The target is an EVE domain-containing protein from Gammaproteobacteria: MAKWLVKTEPSECGIDDFARQPEGVIPWDGVRNYQARNFLAQMQEGDLVFIYHSSCKRIGIAGIVRVVKSAYPDPSQFNPESPYYDPKSTAEKPRWQAVDLQFERKLPALIPLDSLKAMPELSELALVRRGSRLSVMPVSDAEWQQILHLVD

The starting binder is a nanobody: EVQLVESGGGLVQPGGSLRLSCAASGFSSIYDYSIHWVRRAPGKGEELVARIFRYLGLTYYADSVKGRFTISADISKNTAYLQMNSLRVEDTAVYYCARGAGNPGGGGDGPPPDHWGQGTLVTVSS

In silico complex, binder last:
């Protein structure tokens, strides 16, 4: 079981949207960075994913979701009315992927970005590395446990 | 052509209520899009007030309006609403309706809303 982290603006989709529908499924579509897309393609059903709230008043890790459907072509790439439309994508060779996510857990307290940056055990995590803008990233089992110890 | 037309603004006393409407045309249904209410007060930047995406059941409110404002959508009329209760002087702003793509994985890295209305002025004054 692999572990991941995804960034989102809570105004678009945050942990509370998942928590409000804990049995519901939310497609994680609209990813348009190649490195992030490649990480989505590696996700498997049952993998756990941190939800990181960004571009908001309280920035940090807010909860955990589970992958319930592994990567499939992101339908917005084929829709000319979508701002995520990609005219170079074809049904035979889609350029972009989505996964489906479901609520697992809201953390008892948000883990602020500043707290994560202060942990030397996380120095290799893309989230805290200087200059990283990656919105989908792997989290090692050791990093995952270190992060959870901040709220357990 | 895609159009969003706001209405329902006006002058109201503190503690009063207004309902803003955002009538959409030029696309088949607001069900398939994220509809945003954004406000701009004099000398301030834009603030996302509320957002609704009926297809995925997503709803968002800014902390400044939680418990006082309610966003909704009537799919049959292709219209979104913002019910504003317990209005305060600091709610005075031009309120804009905007259409977003509603792609949860695109947040932070995705494009901004692609169509905006002209705005409706809300003035809260005693």
């Amino acid at each position: 079981m692999a572990k991941w982290l995804v960034k989102t603006e809570p105004s678009e989709c945050g942990i509370d949207d998942f928590a409000r529908q804990p049995e519901g499924v939310i497609p994680w579509d609209g990813v348009r960075n190649y490195q992030a897309r490649n990480f989505l393609a590696q996700m498997q059903e049952g993998d756990l994913v941190f939800i990181y709230h960004s571009s908001c008043k309280r920035i940090g890790i807010a909860g955990i979701v589970r992958v319930v459907k592994s990567a499939y072509p992101d339908p917005s790439q084929f829709n000319p009315e979508s701002p995520y439309y990609d005219p170079k994508s074809t049904a035979e060779k889609p350029r972009w992927q989505a996964v489906d996510l479901q609520f697992e857990r809201k953390l008892p307290a948000l883990i602020p970005l500043d707290s994560l940056k202060a942990m030397p055990e996380l120095s290799e995590l893309a989230l805290v590395r200087r200059g990283s803008r990656l919105s989908v990233m792997p989290v090692s089992d050791a990093e995952w446990q270190q992060i959870l110890h901040l709220v357990d | 052509e895609v159009q969003l037309v706001e209405s329902g603004g006006g002058l109201v006393q503190p503690g009063g209520s207004l309902r803003l409407s955002c009538a959409a045309s030029g696309f088949s249904s607001i069900y398939d899009y994220s509809i945003h209410w954004v406000r701009r007060a004099p000398g301030k930047g834009e603030e996302l007030v509320a957002r609704i995406f009926r297809y995925l059941g997503l709803t968002y409110y800014a902390d400044s309006v939680k418990g006082r404002f309610t966003i909704s959508a009537d799919i049959s009329k292709n219209t979104a609403y913002l019910q504003m209760n317990s209005l305060r002087v600091e709610d005075t702003a031009v309120y804009y309706c905007a259409r977003g793509a509603g792609n949860p994985g695109g947040g932070g890295d995705g494009p901004p809303p692609d169509h905006w209305g002209q705005g409706t002025l809300v003035t809260v004054s005693s």

The site is mostly loops, with acidic residues (Glu9, Glu12, Asp17, Asp29, Glu81) alongside nonpolar surface at Ile26 to Trp28 and at Pro83 and Tyr84. Numbering runs sequentially along each chain, without an antibody scheme. All structures and binding effects here are model predictions, and experiments might show something different. The starting nanobody cannot be placed reliably on the target.

The first candidate, A101P+N103D, scores below the starting design. It stiffens CDR3 and adds a negative charge, but neither version has a dependable pose, so contacts cannot explain the drop.

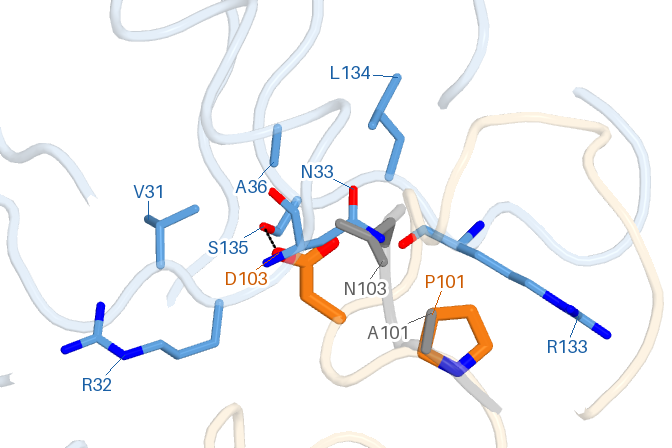
A101P+N103D near target Val31, Arg32 and Arg133, with the old binder laid onto the new pose, old side chains gray, new ones orange and target residues blue. In every panel, a dashed line is a polar contact in that particular model; the text goes by what most predictions agree on, which may be fewer bonds.

N103Q+G105R is predicted to be damaging. An arginine in CDR3 might seem suited to an acidic site, but it comes at the cost of a flexible glycine, and the binder's position remains uncertain.

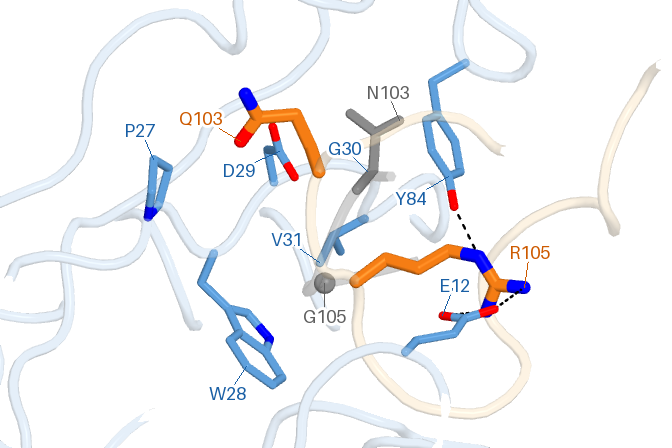
N103Q+G105R with target Glu12, Trp28, Asp29 and Tyr84.

In CDR2, L56D also scores below the start. A carboxylate replaces a hydrophobic side chain, and no trustworthy interface emerges to show why that hurts.

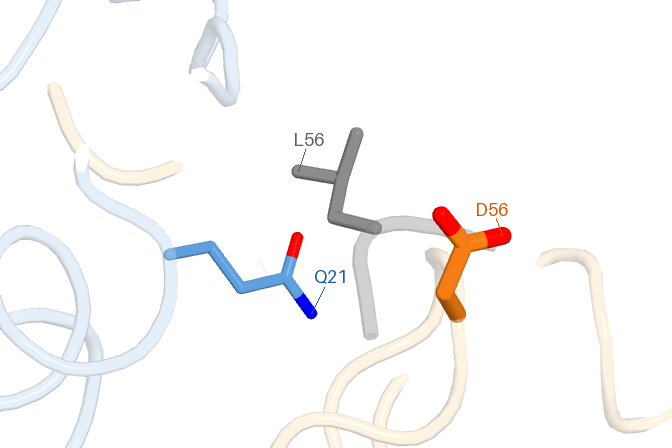
L56D beside target Gln21, with the old binder laid onto the new pose.

R51L is predicted to destabilize the complex. Losing a positive charge may be costly against this surface, though that is an inference from chemistry alone, as the pose is still unresolved.

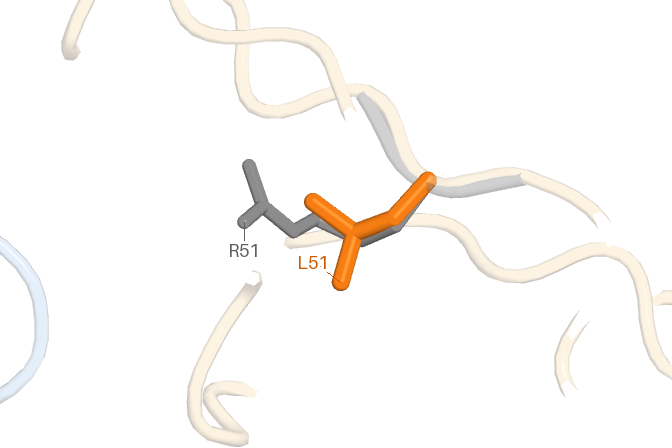
R51L, with the old binder laid onto the new pose and no target residue close enough to draw.

G108Q scores above the start and becomes the best design so far. The nanobody now takes a defined pose, with Gln108 in CDR3 grazing target Lys7, Glu9, Ser54 and Ser55. A neutral amide suits this polar patch of mixed charge, but the contact is so light that restricting the glycine-rich loop may matter as much.

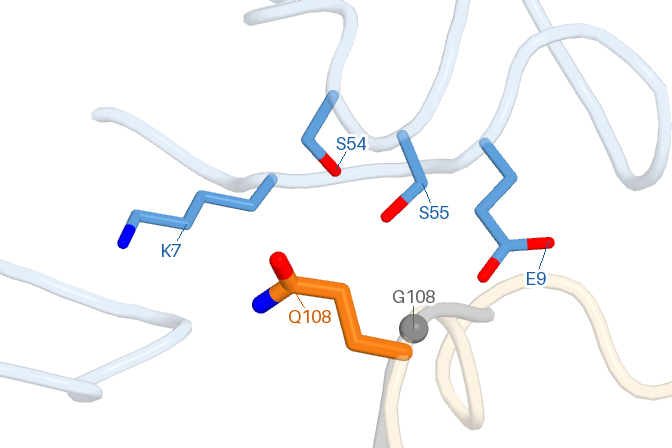
G108Q with target Lys7, Glu9, Ser54 and Ser55.

R54P+Q108G scores below the best design so far. Binder Arg54 has no consistent contact to lose, whereas the return to glycine undoes the previous gain, and the pose becomes uncertain again. The reversion is the natural suspect, although the pair does not isolate it.

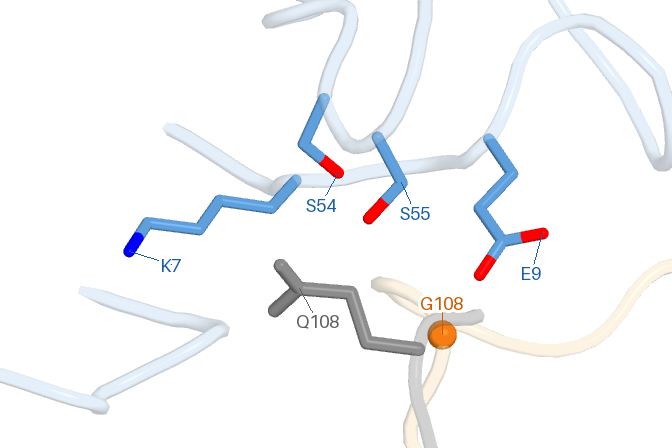
Q108G with target Lys7, Glu9, Ser54 and Ser55.

The candidate L58H+Q108L is predicted to be damaging. Binder Leu58 rests against target Cys13 and Asp17, and histidine makes it more polar, while leucine at 108 offers its polar neighbours no hydrogen bonds. Either could explain why the binder loses its defined position.

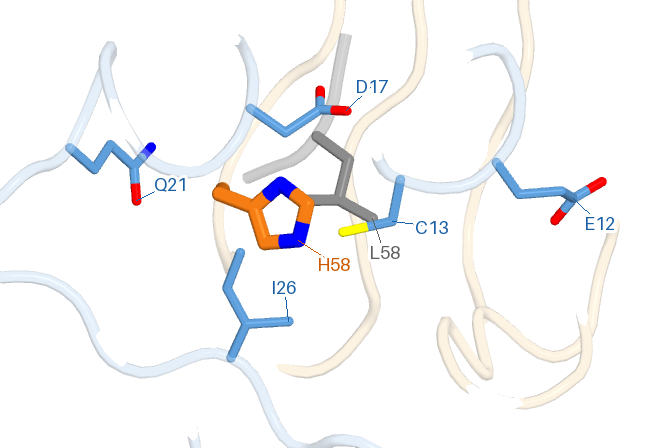
L58H among target Cys13, Asp17, Gln21 and Ile26.

With T59A+N103H, the prediction is a less stable complex. Binder Thr59 hydrogen-bonds to target Arg20 and, through its backbone, to Asp17. Binder Asn103 hydrogen-bonds to target Asp29 and lies against both it and Tyr84. The swaps remove a hydroxyl and replace a compact amide with a ring, and no reliable pose survives.

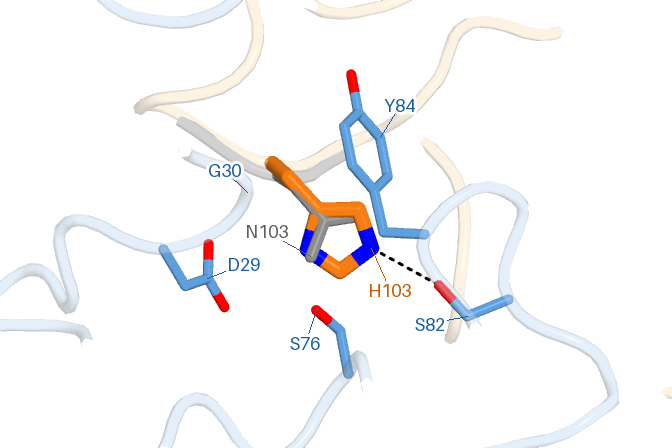
N103H near target Asp29, Ser82 and Tyr84.

F53I+G110I scores far above the best design so far, and both swaps join G108Q. Binder Phe53 has no regular partner, and Ile53 only brushes target Glu12. Where Gly110 just reaches target Tyr84, Ile110 sits against Pro83 and Tyr84 and hydrogen-bonds to the tyrosine through its backbone. In CDR1, Ser28 and Tyr33 gain hydrogen bonds to target Glu81, while some CDR2 contacts drop away. Covering the two target rings is a plausible source of the gain, but neither swap is tested alone.

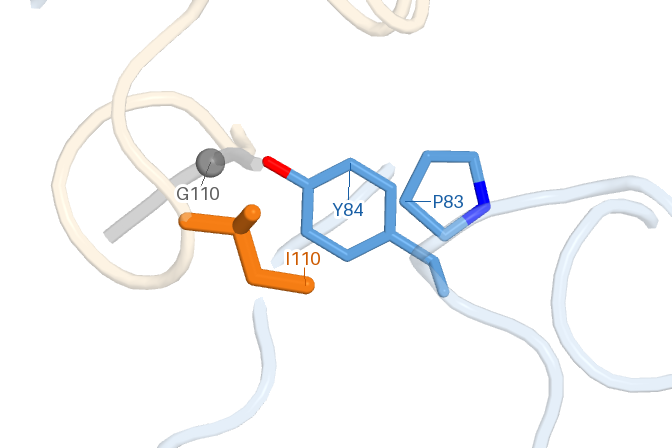
G110I beside target Pro83 and Tyr84.

R54P+R99K is predicted to be advantageous, and both swaps are carried forward. Neither new residue contacts the target steadily, and Arg99's faint touch on target Pro83 disappears. Binder Tyr33 shifts its hydrogen bond from the backbone of target Glu81 to the side chain, and binder Gly102 loses its bond to target Glu12. These contacts do not readily explain the gain, which may come from loop shape.

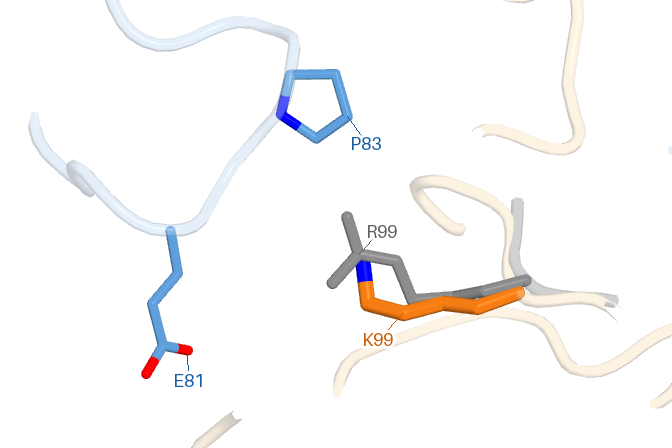
R99K with target Glu81 and Pro83.

L56Y is predicted to destabilize the complex strongly. Binder Leu56 leans on target Pro27 and makes a backbone hydrogen bond to Gln21. Tyrosine keeps the Pro27 contact but bonds to target Asp29 instead, while binder Leu58 and Pro112 lose their packing against target Asp17 and Glu12, respectively. The larger ring may buy its new bond by shifting the rest of the interface.

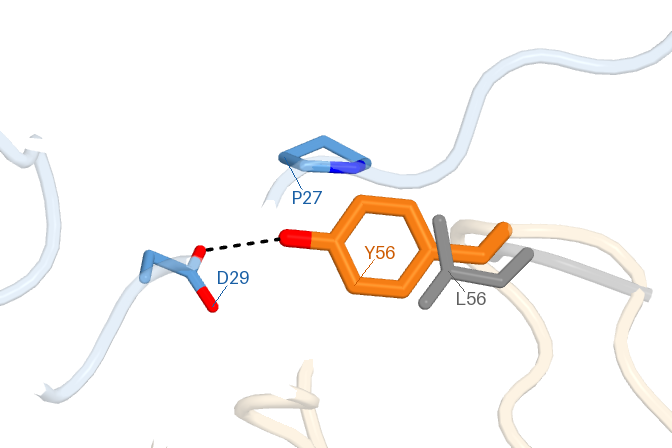
L56Y with target Pro27 and Asp29.

R51N+I53P scores far below the best design so far, with no dependable pose. Binder Arg51 forms a salt bridge with target Asp17 and hydrogen-bonds to the backbone of Pro10, Ser11 and Glu12. Asparagine is uncharged and probably too short for that job. Ile53 has only its slight contact with target Glu12 to lose, but proline there could also distort CDR2.

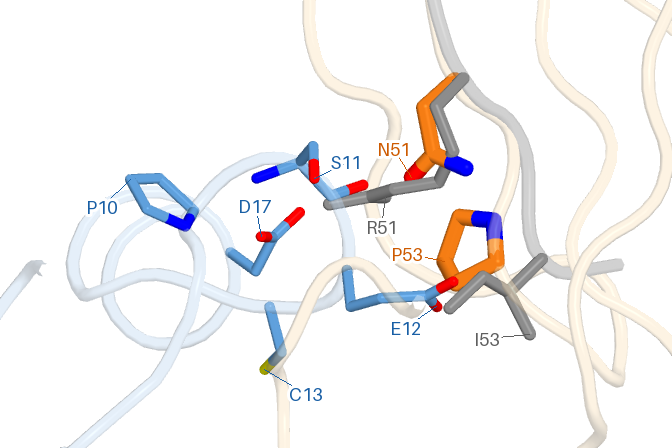
R51N+I53P laid onto the earlier pose, near target Pro10, Ser11, Glu12 and Asp17.

In CDR1, F27V is predicted to be severely damaging. Phe27 merely skims target Glu81, so its contacts do not account for the loss of a defined pose. The ring may instead support the loop that presents binder Ser28 and Tyr33.

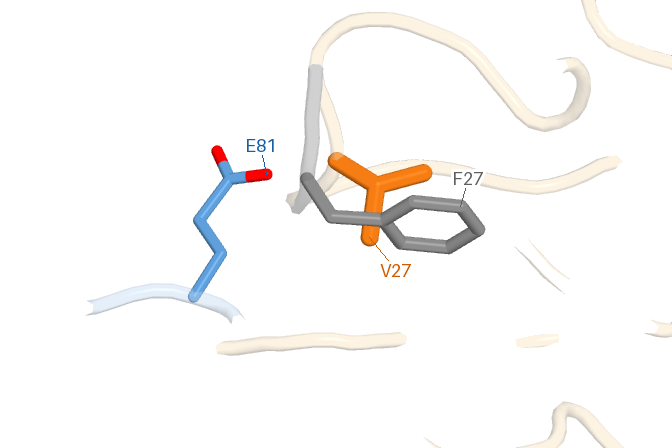
F27V laid onto the earlier pose, beside target Glu81.

A large drop in predicted stability follows P111T. Binder Pro111 has only a glancing contact with target Glu9, yet the threonine version cannot be placed reliably. Proline's constraint on the CDR3 backbone is a likelier explanation than that contact.

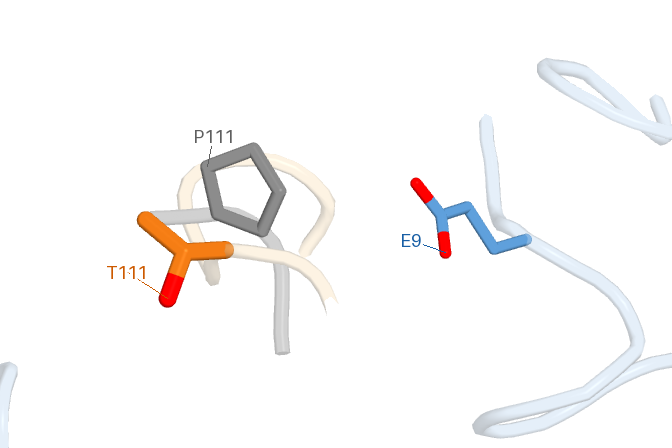
P111T beside target Glu9.

F27P scores far below the best design so far. As with valine, the pose becomes uncertain although little direct contact with target Glu81 is at stake. Both results fit a need for a large aromatic side chain within CDR1.

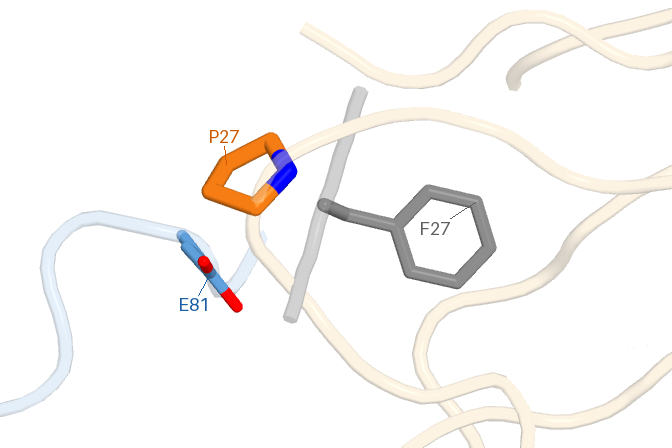
F27P laid onto the earlier pose, beside target Glu81.

I110P is predicted to stabilize the complex and is kept. Isoleucine's contacts with target Pro83 and Tyr84 give way to proline lying against Glu9 and Glu12. Binder Gly107 gains a backbone-to-backbone hydrogen bond with target Glu9, and binder Tyr60 settles onto target Pro10 and Ser11. In exchange, binder Ser34 loses its bond to target Glu12, and binder Asp109 lets go of target Arg32. Proline seems to favor a different, better-fitting loop shape.

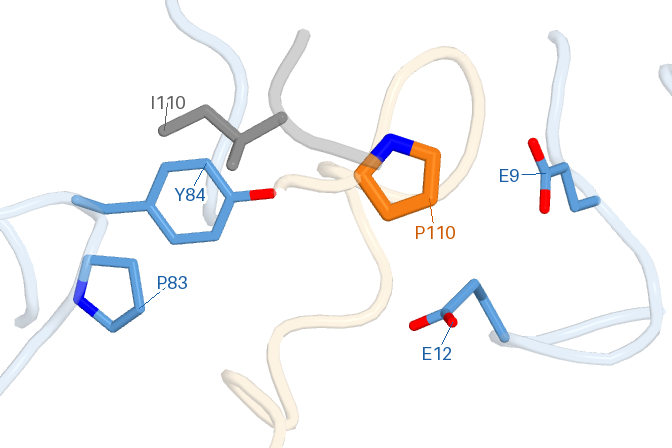
I110P with target Glu9, Glu12, Pro83 and Tyr84.

G105Y+G107Y is predicted to be highly damaging. Binder Gly105 and Gly107 hydrogen-bond to the backbones of target Asp29 and Glu9, respectively, and with tyrosines no reliable pose remains. Such a close main-chain approach probably leaves no room for a ring at one or both positions.

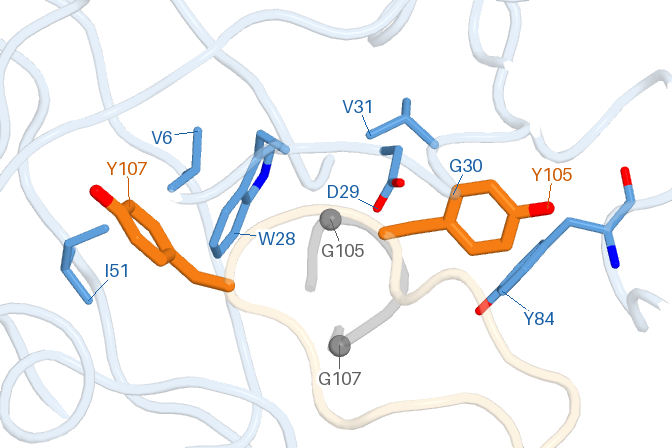
G105Y+G107Y laid onto the earlier pose, near target Trp28, Asp29, Val31 and Tyr84.

The best design overall carries F53I+R54P+R99K+G108Q+G110P. It scores far above the start, and its interface is predicted with confidence.

Its sequence is: EVQLVESGGGLVQPGGSLRLSCAASGFSSIYDYSIHWVRRAPGKGEELVARIIPYLGLTYYADSVKGRFTISADISKNTAYLQMNSLRVEDTAVYYCAKGAGNPGGGQDPPPPDHWGQGTLVTVSS

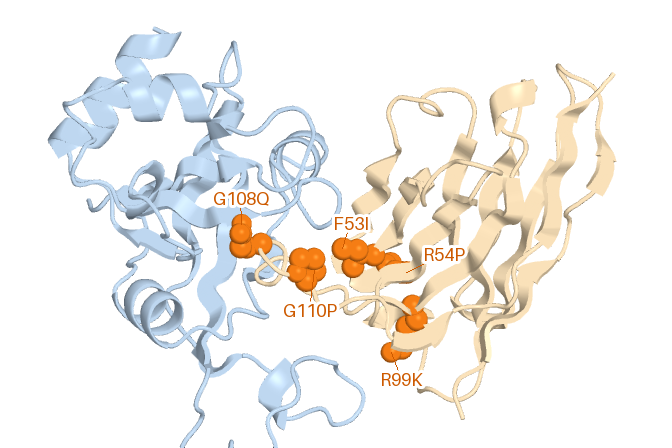
The final complex, with the target pale blue, the binder pale orange and side chains that differ from the start as orange spheres.

Against this target, the predictions favor a CDR3 that brings its backbone close to the surface. Glycines at 105 to 107 pair with the main chain of target Asp29 and Glu9. Amides serve on either side: Asn103 bonds to target Asp29, and Gln108 bonds to target Ser54 while resting on Lys7 and Ser135. Compact nonpolar residues supply the packing, with Ala101 and Pro111 on target Pro83 and Tyr84, Pro104 on target Cys13, Ile26 and Trp28, and Pro110 on target Glu9 and Glu12.

In CDR2, they favor a long, positive side chain at 51 for target Asp17, leucines at 56 and 58 for target Pro27 and Ile26, and a Thr59 backbone within reach of target Arg20. In CDR1, the hydroxyl-bearing Ser28 and Tyr33 suit target Glu81. The predictions argue against an acid or a bulky ring at binder position 56, large side chains in the glycine stretch, and replacing Phe27 or Pro111, which appear to matter even when they hardly meet the target.